Target, 2-amino-4-hydroxy-6-hydroxymethyldihydropteridine pyrophosphokinase from Sutterellaceae: MAHETEAVIGLGANLGNPEEALGEALRRLDKVPGVRVERVSSLYRTAPIDATGPDYTNAAAVLAVTIPAKDLLHAMQKIELDLGRVRPAGVHNAPRTIDLDIELFGDSPIDEPPELVVPHPRMHERRFVLEPLHEIRPDAVIPGLGPAVRFLTLVQDQRLDKISDFHWKGA

Starting design, a 72-residue minibinder: MSRERRRRLRRLLKLARRIARRIDPEGAREAVREYRRRFYERVRPDMSLAEKYDLFKDIKREVIAELRARAR

The site includes a target helix bearing Lys78, Leu81 and Arg85, acidic strand residues Asp99 and Asp101, and a proline-rich stretch from Pro113 to Arg126. The binder meets it mainly through helix 3, supported by helix 2. All structures and effects on binding here are computational predictions, not measurements.

Trial 1 makes two changes to the binder, F39L and R72Y. Phe39 rests against target Pro114, and the terminal Arg72 lies near the similarly charged target Arg87. In simulations of the complex, the variant is predicted to bind far less favorably than the starting design, which remains the incumbent. No reliable pose emerges. A smaller side chain may cover the proline poorly, but the two changes cannot be separated.

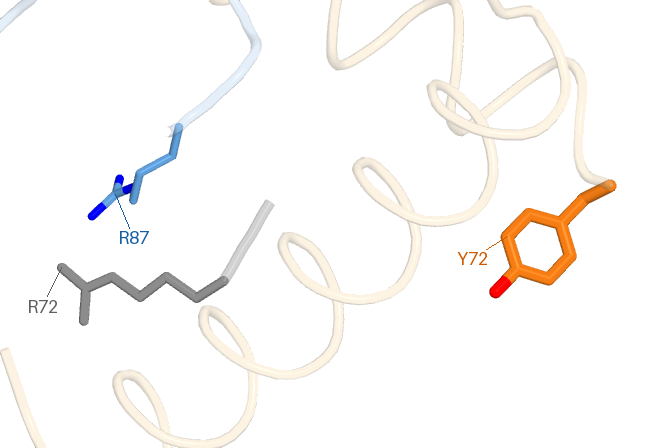
R72Y near target Arg87, with the variant overlaid on the earlier pose, the old side chain gray, the new one orange and target residues blue. Here and below, any dashes link polar atoms that lie close in one sampled model; only those that persist from model to model count as bonds in the text.

Trial 2 combines R29E, R61V and R68K. Arg29 has no lasting contact, while Arg61 touches target Thr97 and pairs with Asp99. Arg68 lies along target residues 85 to 87 and hydrogen-bonds to the backbone of Gly84 and Arg96. The changes are predicted to make a far looser binder than the incumbent. The binder's placement is uncertain. Losing the Asp99 salt bridge is one plausible cause, since valine has neither the charge nor the reach for it.

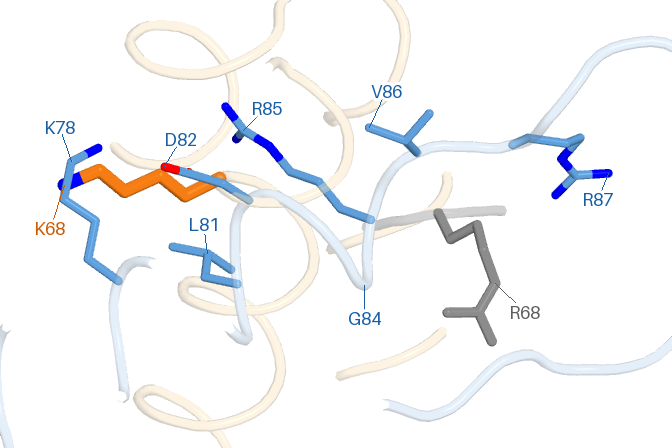
R68K, overlaid on the earlier pose, near target Gly84, Arg85, Val86 and Arg87.

Trial 3 introduces A28L, Y35F and L49T. Ala28 touches target Lys78, Tyr35 grazes target Leu81, and Leu49 sits against target Pro113 and Val117. Modeling suggests that the binder gains affinity, and this variant becomes the incumbent. Leu28 reaches target Gln77, Lys78 and Leu81, Phe35 has no steady partner, and Thr49 keeps only Val117. Binder Lys57 also gains a salt bridge to target Asp99. Leucine's broader coverage of the target helix may explain the gain, though no change is isolated.

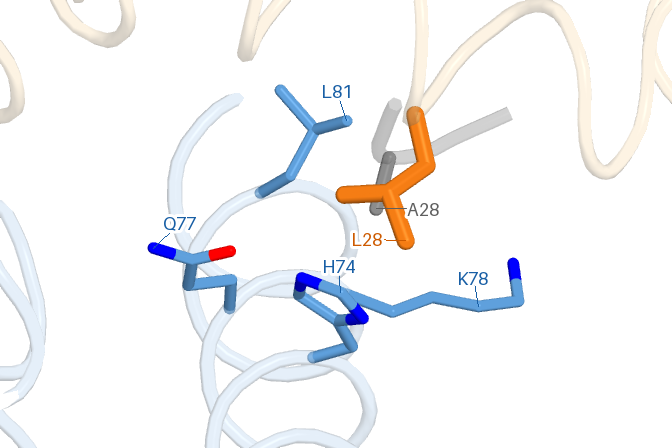
A28L beside target His74, Gln77, Lys78 and Leu81.

Trial 4 tests F56M alone, in helix 3, where Phe56 lies against target Pro114 and Glu115. The variant is computed to bind far less favorably than the incumbent. No dependable complex is predicted. Flat aromatic rings stack well on proline, and a flexible methionine, although hydrophobic, probably cannot supply the same surface.

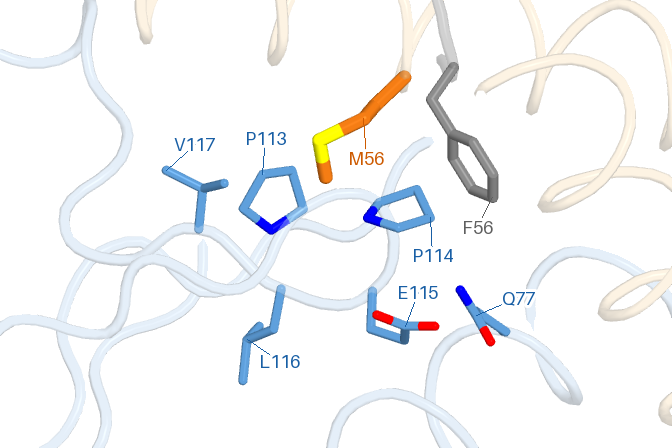
F56M with target Gln77 and the stretch from Pro113 to Val117.

Trial 5 tests R5E, a charge reversal in helix 1 at a residue with no stable target contact. The change is expected to leave the binder far looser than the incumbent. The pose is unresolved, and the contacts offer no explanation.

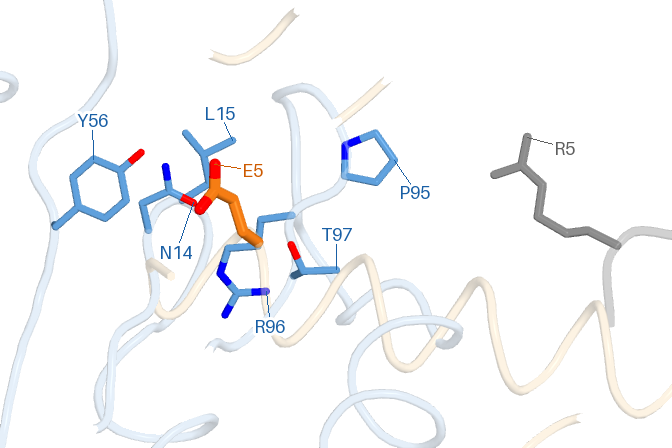
R5E, overlaid on the earlier pose, with target residues including Pro95, Arg96 and Thr97.

Trial 6 combines A16G in helix 1, P45G in a loop and A69E in helix 3. None of the old residues steadily touches the target. Modeling indicates a gain in affinity, and all three changes are carried forward. The new residues make no steady contacts either, so the interface does not account for the result. The glycines might let the helices settle differently.

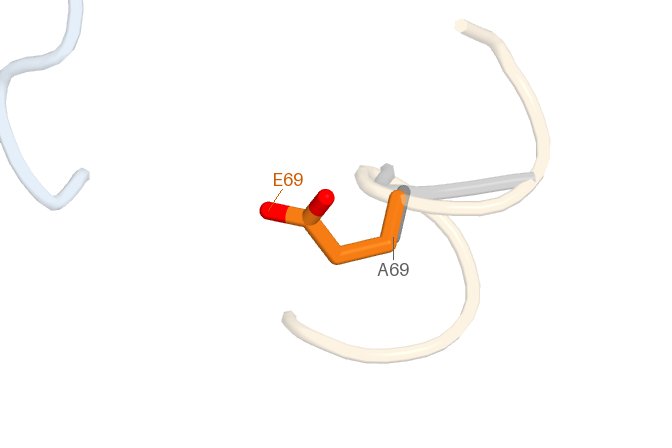
A69E, with no target residue close enough to draw.

Trial 7 makes the single change Y40E in helix 2, where Tyr40 has no regular partner on the target. In simulations, the variant is predicted to bind more favorably than the incumbent, which it replaces. Glu40 also has no partner, and binder Asp54 loses its salt bridge to target Arg126. These contacts do not explain the gain. An acidic residue may benefit this arginine-rich binder indirectly, by easing its excess positive charge.

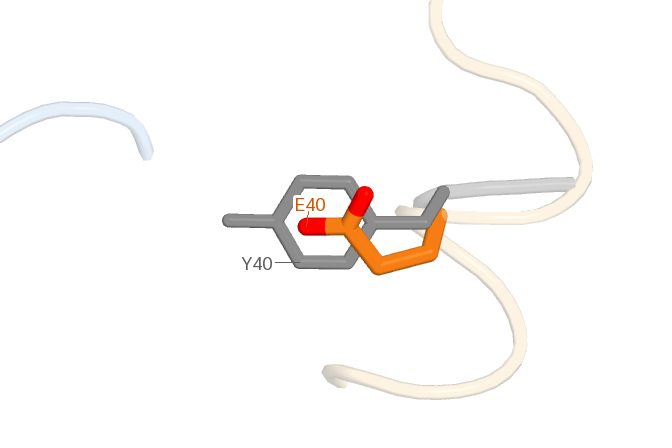
Y40E, with no target residue within drawing range.

Trial 8 pairs R5E with R33A in helix 2. Neither arginine holds a contact with the target. The pair is predicted to make the binder neither appreciably tighter nor looser, so the incumbent stays. Neither replacement engages the target. R5E alone is very costly in trial 5, so its effect apparently depends on context, whether that is R33A or the changes adopted since.

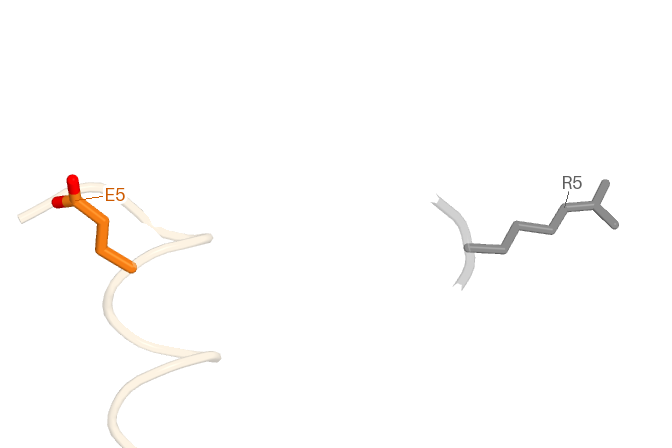
R5E, with the old binder overlaid on the new pose and no target residue near enough to show.

Trial 9 combines A31G and F39L in helix 2. Ala31 sits against target Leu81, and Phe39 against target Pro114. Modeling suggests a large loss of affinity relative to the incumbent. The binder cannot be placed with confidence. Both changes remove nonpolar surface, and glycine can also destabilize a helix. Both variants carrying F39L fare badly, which casts suspicion on it without isolating it.

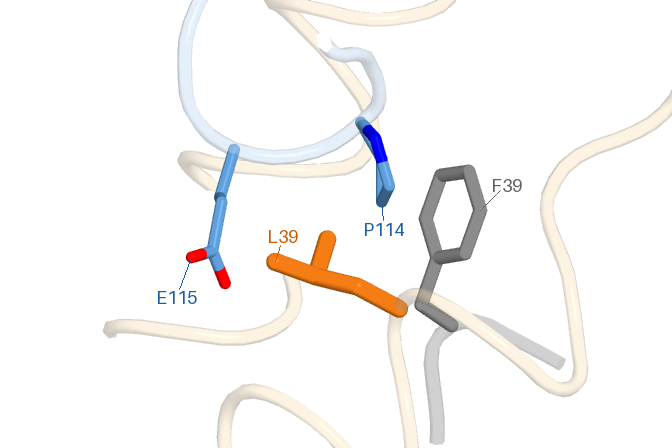
F39L beside target Pro114 and Glu115.

Trial 10 introduces D54V and R70L in helix 3. Asp54 forms a salt bridge with target Arg122, while Arg70 has no persistent contact. The variant is predicted to bind more favorably and becomes the incumbent. Val54 only brushes target Arg122 and Arg126, and Leu70 has no steady partner. Elsewhere, binder Ile19 gains a backbone hydrogen bond to target Arg85, and binder Ile23 settles against target Lys78 and Asp82. The salt bridge appears dispensable, and a small shift in how the binder sits may supply the gain, through either change.

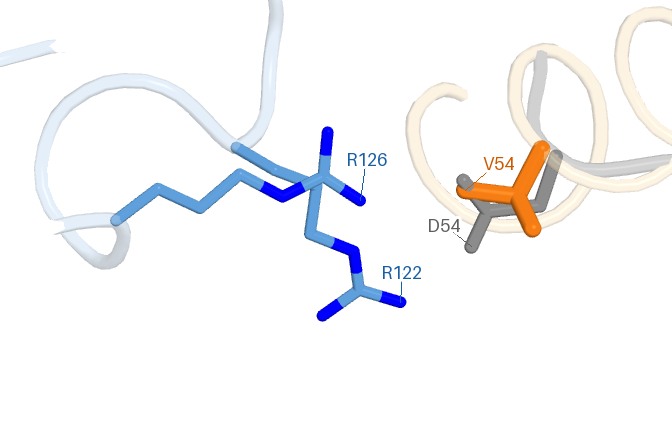
D54V beside target Arg122 and Arg126.

Trial 11 combines A20E, L67Q and R68W. Ala20 and Leu67 lightly touch target Arg85, with Leu67 also grazing Leu81, and Arg68 still hydrogen-bonds to the target backbone at Gly84 and Arg96. The predicted result is a far looser binder than the incumbent. There is no trustworthy pose to inspect. Tryptophan may be too bulky for this loop, or the two polar replacements may disturb packing near the target helix.

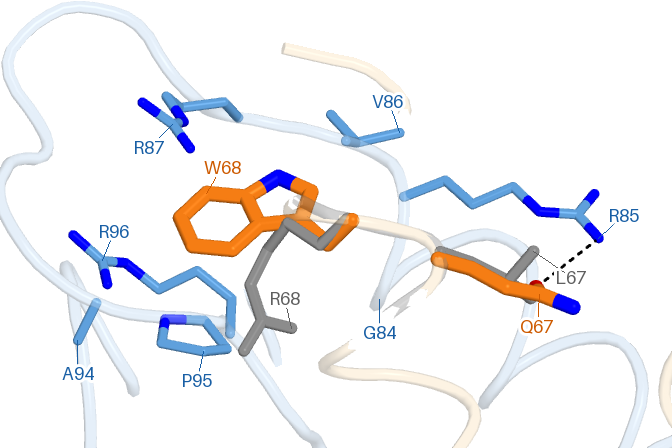
R68W and L67Q near target Gly84 to Arg87 and Ala94 to Arg96.

Trial 12 makes V54A and L67F. Both old residues are at the margin of the interface, Val54 by target Arg122 and Arg126, and Leu67 by target Leu81 and Arg85. In the model, the binder loses much of the incumbent's predicted affinity. Its position is again uncertain, and such light contacts hardly explain so large an effect. Phenylalanine may crowd its neighbors, or alanine may leave a gap.

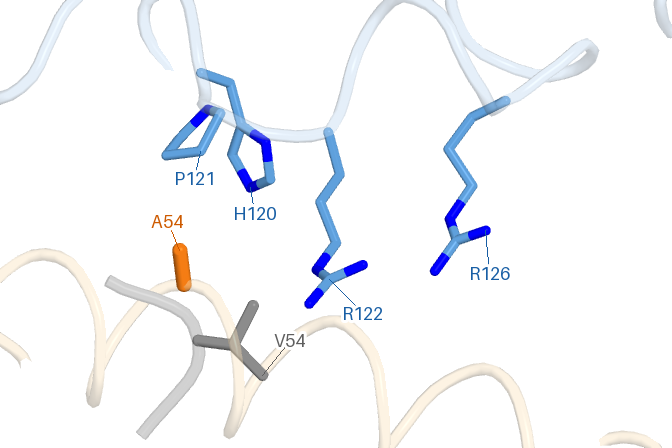
V54A with target His120, Pro121, Arg122 and Arg126.

Trial 13 combines I19L, L28A and R68K. Ile19 contacts target Arg85, Leu28 now covers target His74, Gln77 and Lys78, and Arg68 retains its hydrogen bonds and packing around target Arg85 and Arg96. In simulations, this variant is computed to bind far less favorably than the incumbent. Leu19 preserves the old contacts, but Ala28 reaches only Lys78. Lys68 touches target Arg85 and Arg87 without the hydrogen bonds. Binder Ile23 also loses target Arg85, and binder Tyr53 loses target Glu115. Reduced packing at position 28 would agree with trial 3, although the other changes may contribute.

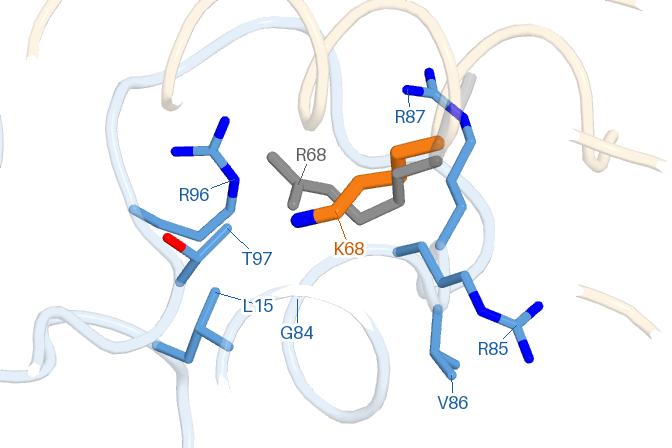
R68K among target residues including Gly84, Arg85, Arg87 and Arg96.

Trial 14 pairs R68A with A71S. Arg68 holds the same network with target Gly84 to Arg87 and Arg96, and Ala71 just reaches target Arg85. The variant is expected to bind about as tightly as the incumbent, which is kept. Ala68 rests against target Arg85 and forms a backbone-to-backbone hydrogen bond with it, while Ser71 skims target Arg85 to Arg87. Binder Lys57 gains a salt bridge to target Glu80 and loses its packing against Asp101. Arg68 thus seems replaceable despite its many contacts, perhaps because a small residue lets the backbones approach. Its removal alone may therefore not explain the earlier losses.

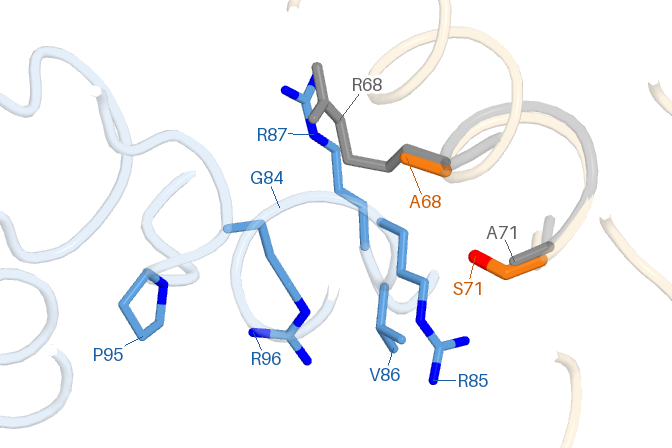
R68A and A71S near target Gly84 to Arg87, Pro95 and Arg96.

Trial 15 makes L28R and R61F. Leu28 lies against target His74, Gln77 and Lys78, and Arg61 touches target Thr97 and pairs with Asp99. Modeling suggests a large loss of affinity, and the incumbent stands. No convincing pose is found. Arginine at position 28 would bring positive charge beside target Lys78, and phenylalanine cannot form the Asp99 salt bridge. Either could be responsible.

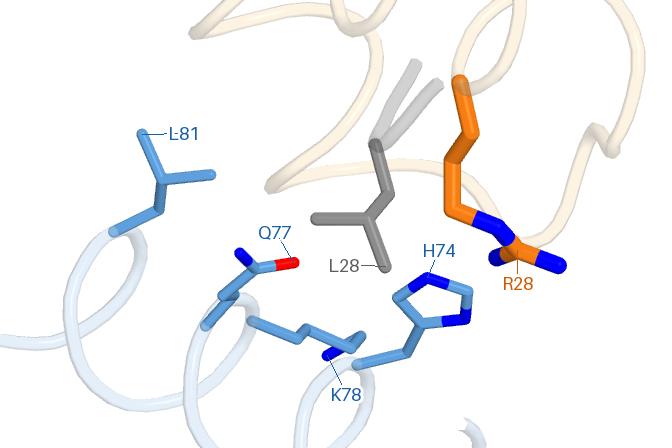
L28R, overlaid on the earlier pose, beside target His74, Gln77, Lys78 and Leu81.

The best design overall is the trial 10 variant, which carries A16G, A28L, Y35F, Y40E, P45G, L49T, D54V, A69E and R70L. It is predicted to bind far more favorably than the start, with a confidently modeled interface.

Final sequence: MSRERRRRLRRLLKLGRRIARRIDPEGLREAVREFRRRFEERVRGDMSTAEKYVLFKDIKREVIAELRELAR

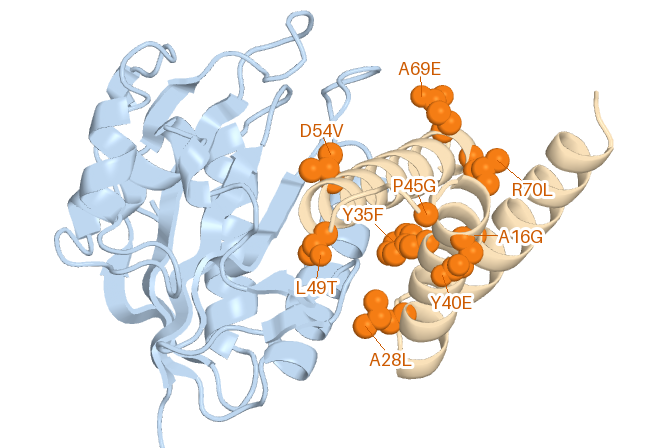
The final complex, with the target pale blue, the binder pale orange and side chains that differ from the start as orange spheres.

The predictions favor a binder that covers two patches on this target with nonpolar side chains. At the target's Pro114 loop they favor aromatic rings, with direct evidence for binder Phe56 and suggestive evidence for Phe39. Along the target helix from His74 to Arg85, they favor leucine at binder position 28, accompanied by Ile19, Ile23, Ala31, Phe35 and Ile64.

The target's Glu80, Asp99 and Asp101 are met by long basic side chains at binder Lys57, Lys60 and Arg61, and binder Tyr53 adds a hydrogen bond to Asp101. Of these four, only Arg61 is varied, always alongside other changes, so their importance rests mostly on the modeled structure. Binder position 54 needs no acid, and position 68 accepts arginine or, together with Ser71, alanine. Residues outside the interface also matter, as binder Glu40 shows.

The predictions argue against methionine at binder position 56. With less certainty, because the changes come in groups, they also disfavor shrinking residues 28, 31 or 39, placing positive charge at 28, removing it from 61, replacing Leu67, and putting lysine or tryptophan at 68.